A glutamate on a helix of the target, a DUF4276 family protein, stands out in this site: the starting nanobody surrounds it with backbone hydrogen bonds.

Target sequence: MNDNTIIGVISEGPADRAVITNVLKCTLGIDDANIRALLPINKTDETDRARIKGNDEFGGWSSVKNECIEKKIINQFLAIDGQDFIIIHLDTAEASQYGVLRIPEKNDNYAVNLRELVVEIIDGWLENQEVIDSTLHAVAVEEIDAWLLTIYDVGKDSCKSTDPKKKLGFILGKNQINSTSDYDNYLKLSKPFSKPKEVKRNKFSDFNASLKEFINEVITKTKS

Starting nanobody: QVQLQESGGGLVQPGGSLRLSCAASGLIARSNLMSWYRQAPGKERELVATTAARRDVTQYADSVKGRFTISRDNAKNTVSLQMNSLKPEDTAVYYCNLLDFSSSSDADYWGQGTQVTVSS

In silico complex, binder last:
Amino acid sequence: MNDNTIIGVISEGPADRAVITNVLKCTLGIDDANIRALLPINKTDETDRARIKGNDEFGGWSSVKNECIEKKIINQFLAIDGQDFIIIHLDTAEASQYGVLRIPEKNDNYAVNLRELVVEIIDGWLENQEVIDSTLHAVAVEEIDAWLLTIYDVGKDSCKSTDPKKKLGFILGKNQINSTSDYDNYLKLSKPFSKPKEVKRNKFSDFNASLKEFINEVITKTKS
Amino acid sequence: QVQLQESGGGLVQPGGSLRLSCAASGLIARSNLMSWYRQAPGKERELVATTAARRDVTQYADSVKGRFTISRDNAKNTVSLQMNSLKPEDTAVYYCNLLDFSSSSDADYWGQGTQVTVSS
Repeated sequence: MNDNTIIGVISEGPADRAVITNVLKCTLGIDDANIRALLPINKTDETDRARIKGNDEFGGWSSVKNECIEKKIINQFLAIDGQDFIIIHLDTAEASQYGVLRIPEKNDNYAVNLRELVVEIIDGWLENQEVIDSTLHAVAVEEIDAWLLTIYDVGKDSCKSTDPKKKLGFILGKNQINSTSDYDNYLKLSKPFSKPKEVKRNKFSDFNASLKEFINEVITKTKS
Repeated sequence: QVQLQESGGGLVQPGGSLRLSCAASGLIARSNLMSWYRQAPGKERELVATTAARRDVTQYADSVKGRFTISRDNAKNTVSLQMNSLKPEDTAVYYCNLLDFSSSSDADYWGQGTQVTVSS
């Protein structure tokens, strides 16, 4: 990967982007400066922050859907040399609300099957093949918190957790660790994803297939 | 507009096989889900099988797993349902469905249906 390459992130929220950032740093060997917040906007104490909170009341997935369909920010970002990839993040916890007709059976293929349905839906919103070819799908089964559980609930398959956020909060609370779901805290909590020795030792992606599939897609698409 | 045309229905004895086909015409989005549904007399329409246009994912109703196989030809915008080991309870009108995600409101298209009758 070229050190000047910038990857744009469209996510349901800033905490999701923080986790994705650390995964990319290890997977691609890039710096935080190479990762740009496209949606929601990474600004403090501004009218835009108040607007983002209003969007949270209407569901983070709906903001992602609307941008995928309209592509206003996406097209502006991809038009610039060195800005070749975007990440689209969705949690699958609300997948039945944005297009999954039947949630797959919770067998060994659950996470992969659900991810593939959501990827089909995202690519349907994007429609344009060149945009689709530039898209990396951070589809978290069933929340980004389930990716964090691969760090904090060691050895357990987190794709089948019914409430990953609540489970994560319980585990962190027992260890007196802050569980607030904001950018800075989730960047700290997800730090092990950014460390090659930790990733090699712990094999986090073996414990959530949606994380594994995202990492595989990132490697496959960015090496071409 | 998308139009769907089913074919391949008919009368078959228990244990027999049929192959249904559904051809989609019109302006068809590259990403979509194509599905087979069925409706028996006096019952609600139920999902039988689904396949995605781009991703390698299929779903089956529990009652047809191992007996039915959905397949798809994207070049012809055609979906097929191979139905083996047919039982009387498979008797229904089978409907083709296409779900299109390319607009701000998801578009849902239905065929007119094809009758499958399994009887001795």

Numbering is sequential along each chain, not by an antibody scheme. The glutamate is target Glu120, and its backbone partners are binder Asn32, Ala53, Arg54 and Arg55. All structures and shifts in binding here are computed, and none has been checked by experiment. The starting nanobody is the first running best.

## Mutant 1

Q: What does Leu33→Phe do in the binder's CDR1?

A: Predicted affinity falls sharply. Leu33 only grazes target Leu101, Leu117 and Glu120. The mutant cannot be placed reliably, so contacts do not explain the loss.

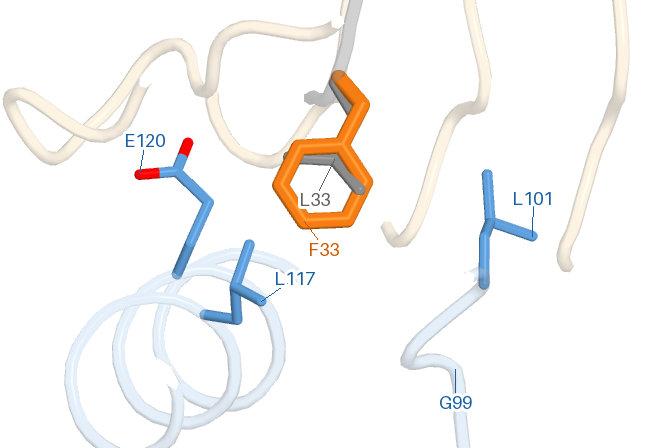
Leu33→Phe, with the old side chain gray, the new one orange, and target Leu101, Leu117 and Glu120 blue. In every panel, a dashed line is a polar contact in that particular model; a bond that most other predictions lack is treated as absent in the text.

## Mutant 2

Q: How does Arg54→Phe fare in CDR2?

A: Predicted binding is greatly reduced. Arg54 lies against target Glu120 and hydrogen-bonds to target Gln129. The mutant's pose is uncertain, but a hydrophobic ring may suit these polar neighbours poorly.

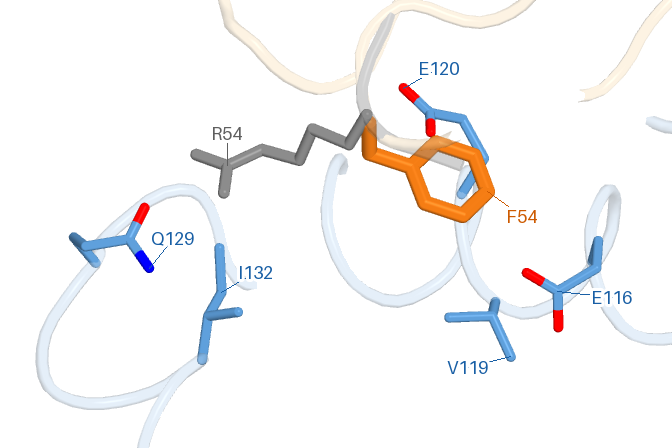
Arg54→Phe, overlaid on the earlier pose, with target Glu120 and Gln129.

## Mutant 3

Q: What follows from Gln59→Trp in CDR2?

A: The predicted effect is strongly negative. Gln59 hydrogen-bonds to the backbone of target Arg102. A bulky indole may not fit there, though no dependable structure shows this.

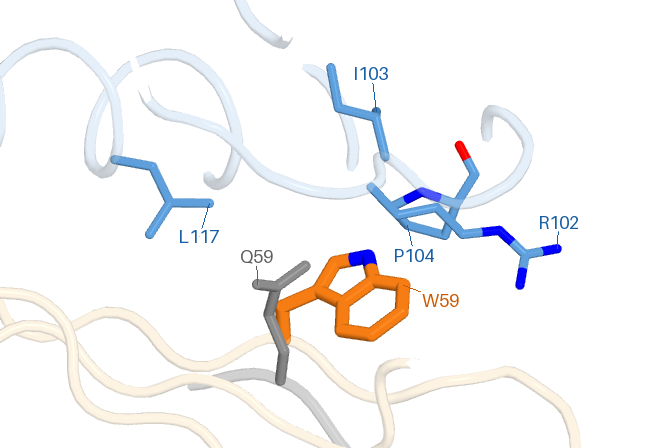
Gln59→Trp beside target Arg102, Pro104 and Leu117.

## Mutant 4

Q: What happens with Ser102→Leu in CDR3?

A: Computed binding goes far down. Ser102 rests against target Glu127. Leucine's placement is unresolved, but a larger, greasy group is plausibly a poor neighbour for that carboxylate.

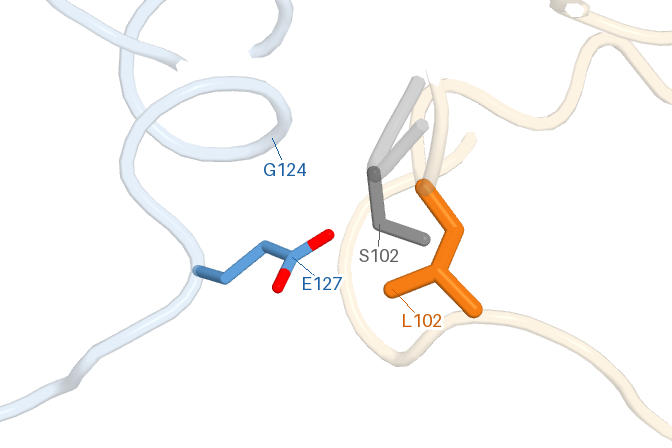
Ser102→Leu beside target Gly124 and Glu127.

## Mutant 5

Q: How does Arg55→Lys in CDR2 compare?

A: Predicted affinity falls steeply, and the pose becomes doubtful. Arg55 forms a salt bridge with target Glu116 and lies along Val119 and Glu120, despite the like charge of target Arg115 nearby. Lysine keeps the charge, so arginine's reach or flat guanidinium may matter.

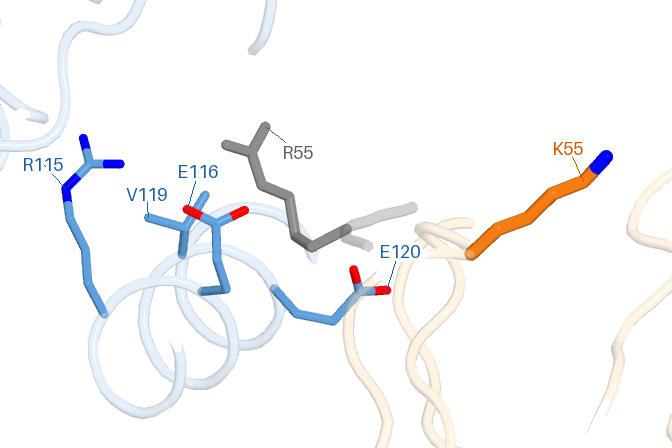
Arg55→Lys overlaid near target Arg115, Glu116 and Glu120.

## Mutant 6

Q: What is the effect of Ser31→Asp in CDR1?

A: It is predicted to be very harmful. Ser31 just brushes target Glu120, Asp123 and Gly124. Repulsion from the two acids is a reasonable inference, although the mutant has no trustworthy pose.

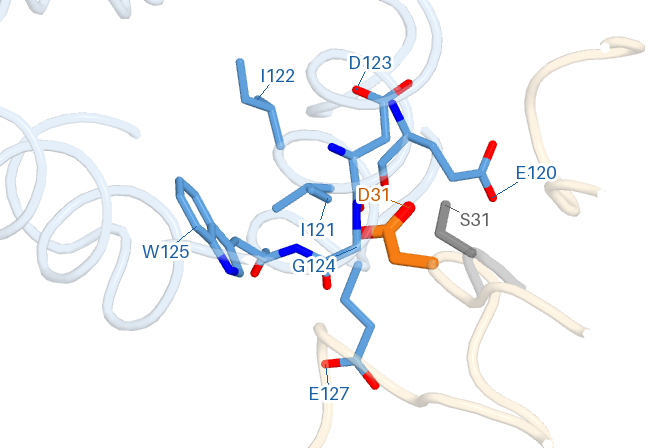
Ser31→Asp overlaid near target Glu120, Asp123 and Gly124.

## Mutant 7

Q: What does Arg55→Gln do in CDR2?

A: Predicted binding is much reduced, with the complex left uncertain. Neutral glutamine cannot form the salt bridge to target Glu116. Taken with lysine, this suggests that both arginine's charge and its shape count.

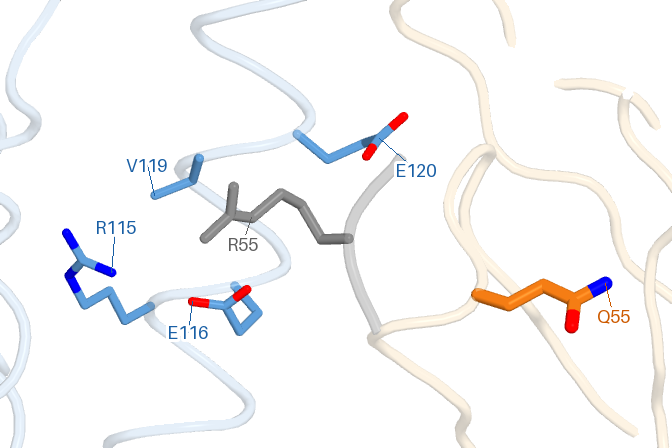
Arg55→Gln overlaid near target Glu116, Val119 and Glu120.

## Mutant 8

Q: How does Ala52→Arg fare in CDR2?

A: Computed binding drops a long way. Ala52 sits against target Glu120. Arginine offers a complementary charge but may crowd the neighbouring backbone bonds; its placement is too uncertain to tell.

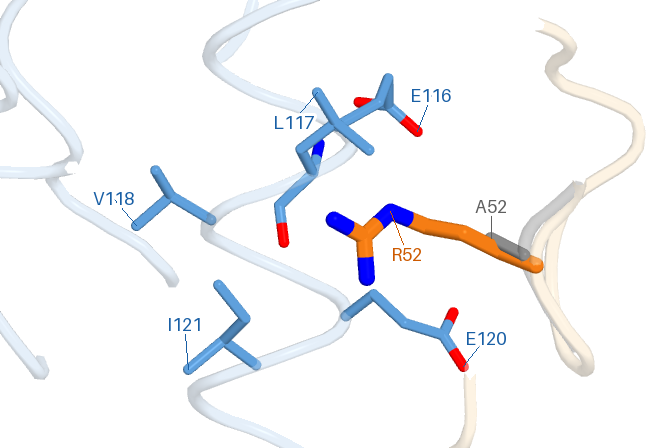
Ala52→Arg overlaid near target Glu116, Leu117 and Glu120.

## Mutant 9

Q: What comes of Val57→Ser in CDR2?

A: The predicted effect is large and negative. Val57 nestles against target Asn113, Glu116 and Leu117. Small, polar serine probably gives up that packing, though no reliable pose emerges.

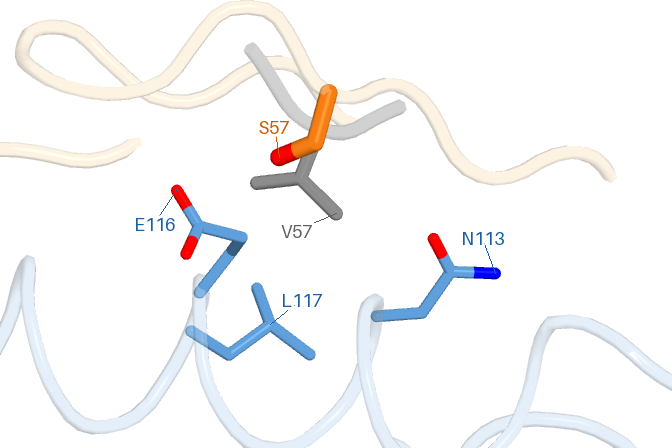
Val57→Ser overlaid near target Asn113, Glu116 and Leu117.

## Mutant 10

Q: What about Ala52→Ile in CDR2?

A: Predicted affinity falls heavily, and the binding mode is unclear. Both a charged and a hydrophobic replacement fare badly, suggesting that space beside target Glu120 is the constraint.

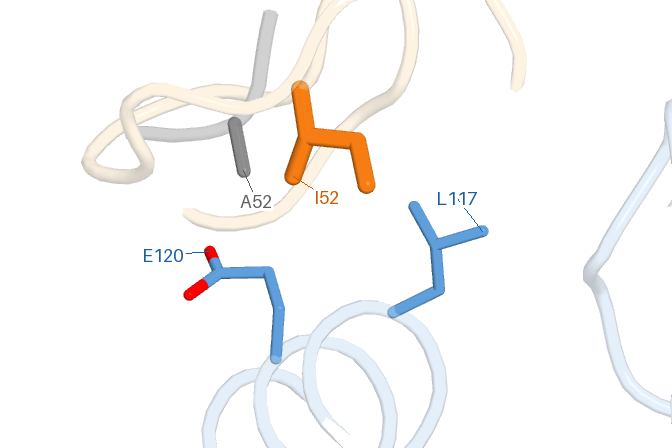
Ala52→Ile beside target Leu117 and Glu120.

## Mutant 11

Q: How does Asn32→Leu in CDR1 compare?

A: It is predicted to be highly harmful, leaving no credible pose. Asn32 bonds to target Glu120 through its backbone, which leucine also has, so the side chain may act indirectly, perhaps through loop shape.

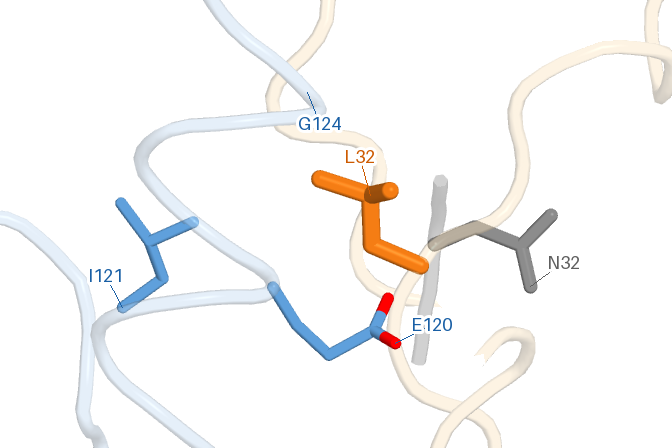
Asn32→Leu beside target Glu120, Ile121 and Gly124.

## Mutant 12

Q: What follows from Arg54→Asn in CDR2?

A: Computed binding goes down severely. Asparagine is polar but may be too short to lie along target Glu120 as arginine does. Without a settled pose, this is tentative.

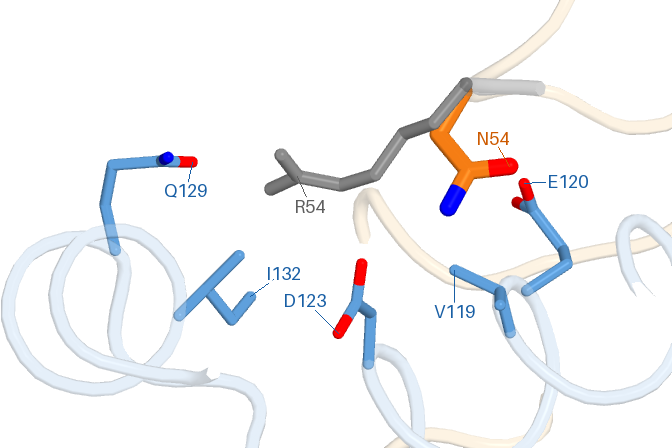
Arg54→Asn overlaid near target Glu120, Asp123 and Gln129.

## Mutant 13

Q: What does Leu99→Lys do in CDR3?

A: Predicted affinity rises, and this mutant becomes the running best. Both side chains touch target Leu101, so the contacts do not explain the gain. Lysine's methylenes may preserve the packing while its charged tip favors water.

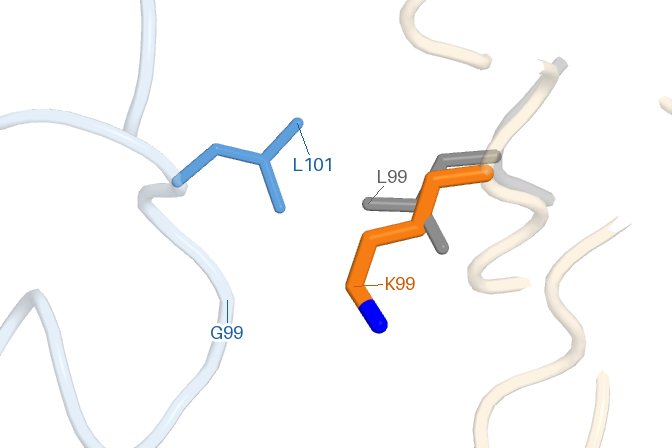
Leu99→Lys beside target Gly99 and Leu101.

## Mutant 14

Q: With Lys99 in place, how does Asn32→His fare in CDR1?

A: Predicted binding is improved, and the change is kept. His32 retains the backbone bond to target Glu120, while binder Tyr60 loses its backbone bond to target Arg102. No new contact accounts for the improvement. Histidine, polar like asparagine, may support the loop in a way leucine cannot.

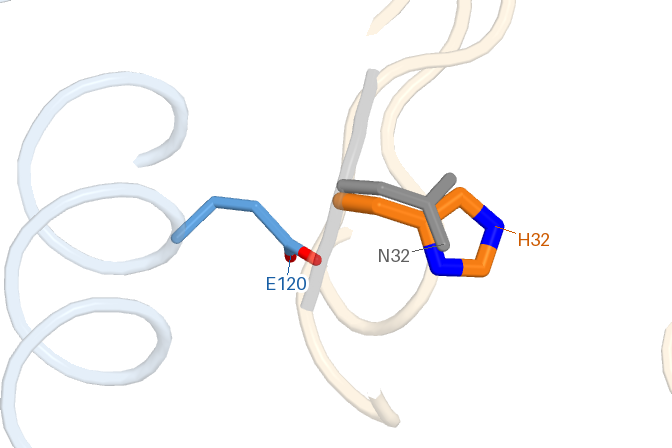
Asn32→His beside target Glu120.

## Mutant 15

Q: What happens when Arg54→Gln in CDR2 joins Leu99→Lys + Asn32→His?

A: The predicted effect is positive, giving a new running best. Gln54 keeps the backbone bond and packing with target Glu120 but loses the bond to target Gln129, which therefore seems dispensable here. Glutamine is longer than asparagine and more polar than phenylalanine, which may help, although those were tried on the starting design.

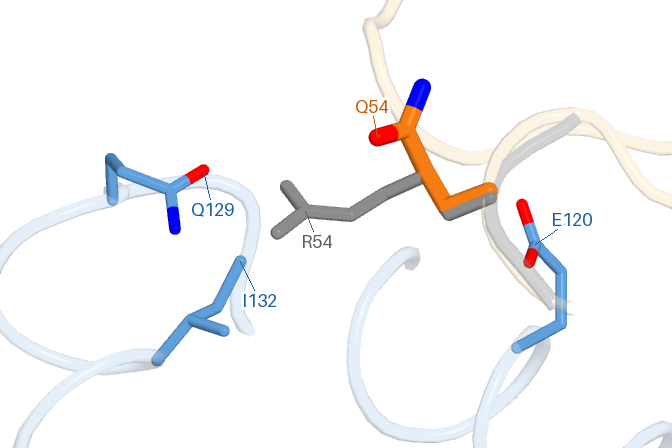
Arg54→Gln beside target Glu120, Gln129 and Ile132.

## Mutant 16

Q: What comes of Ser102→Asn in CDR3?

A: Predicted affinity falls, so serine stays. Asn102 still touches target Glu127 and adds a hydrogen bond to it, while binder Ser31 gains contact with target Glu120. These gains do not explain the decline. As with leucine, extra size may carry a cost.

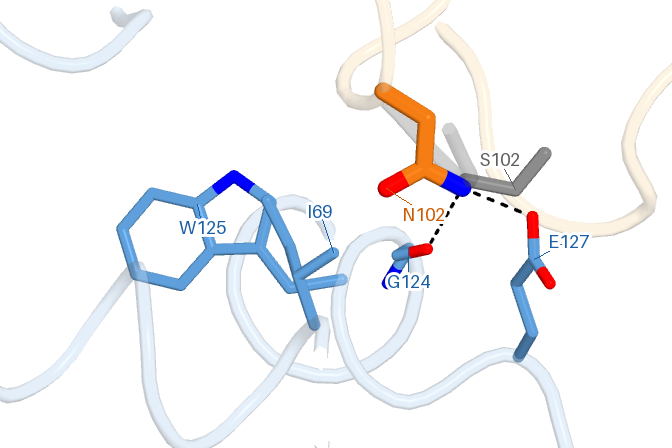
Ser102→Asn beside target Gly124, Trp125 and Glu127.

## Mutant 17

Q: How does Leu33→Phe in CDR1 fare on the running best?

A: Computed binding goes up, and the change is carried forward. Leu33 here packs only against target Leu101, whereas Phe33 also reaches Leu117, Glu120 and Ile121, plausibly covering a mostly hydrophobic patch more fully. The same change is predicted to be very harmful in mutant 1, so its value appears to depend on the intervening changes, though none can be singled out.

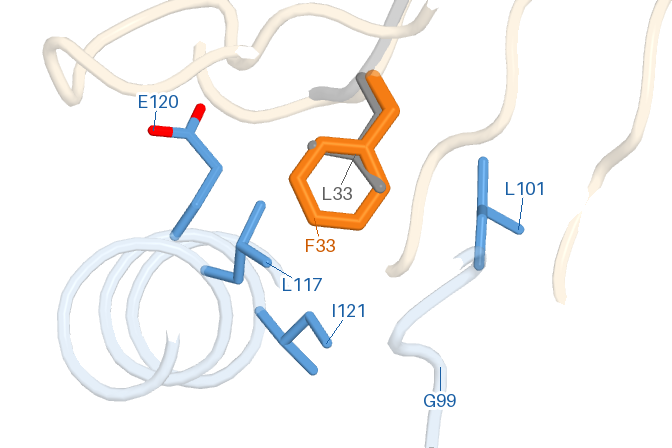
Leu33→Phe beside target Leu101, Leu117, Glu120 and Ile121.

## What the target favors

The overall best design carries Asn32→His + Leu33→Phe + Arg54→Gln + Leu99→Lys. Its predicted binding is far better than the start's, and its interface is modelled with confidence.

Final nanobody: QVQLQESGGGLVQPGGSLRLSCAASGLIARSHFMSWYRQAPGKERELVATTAAQRDVTQYADSVKGRFTISRDNAKNTVSLQMNSLKPEDTAVYYCNLKDFSSSSDADYWGQGTQVTVSS

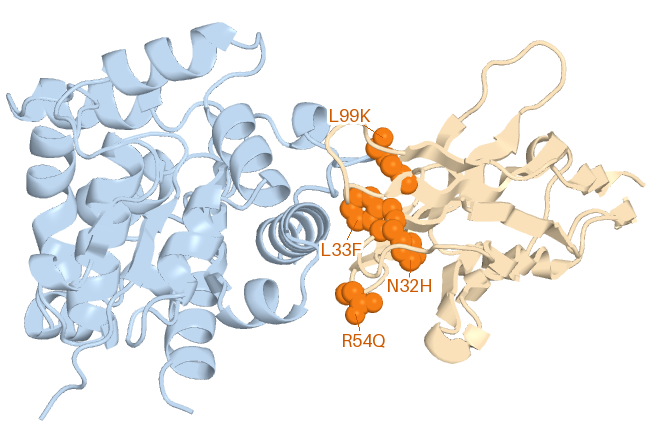
The final complex, with the target pale blue, the binder pale orange and the changed side chains as orange spheres.

The predictions favor a binder that holds target Glu120 with backbone hydrogen bonds from positions 32, 53, 54 and 55. Around these, they prefer polar histidine at 32, small alanine at 52, glutamine at 54, and arginine at 55 to pair with target Glu116.

They also favor covering the target's hydrophobic surface at Leu101, Leu117 and Ile121, using binder Val57, Lys99, Phe101 and, once the other changes are present, Phe33. Glutamine at binder position 59 and small serine at 102 beat the alternatives tried.

The predictions argue against bulk at binder positions 52, 59 and 102, an acid at 31, leucine at 32, phenylalanine or asparagine at 54, serine at 57, and replacing Arg55. Most of these warnings rest on uncertain poses and on the starting design alone, and position 33 shows that a preference can reverse as the rest of the binder changes.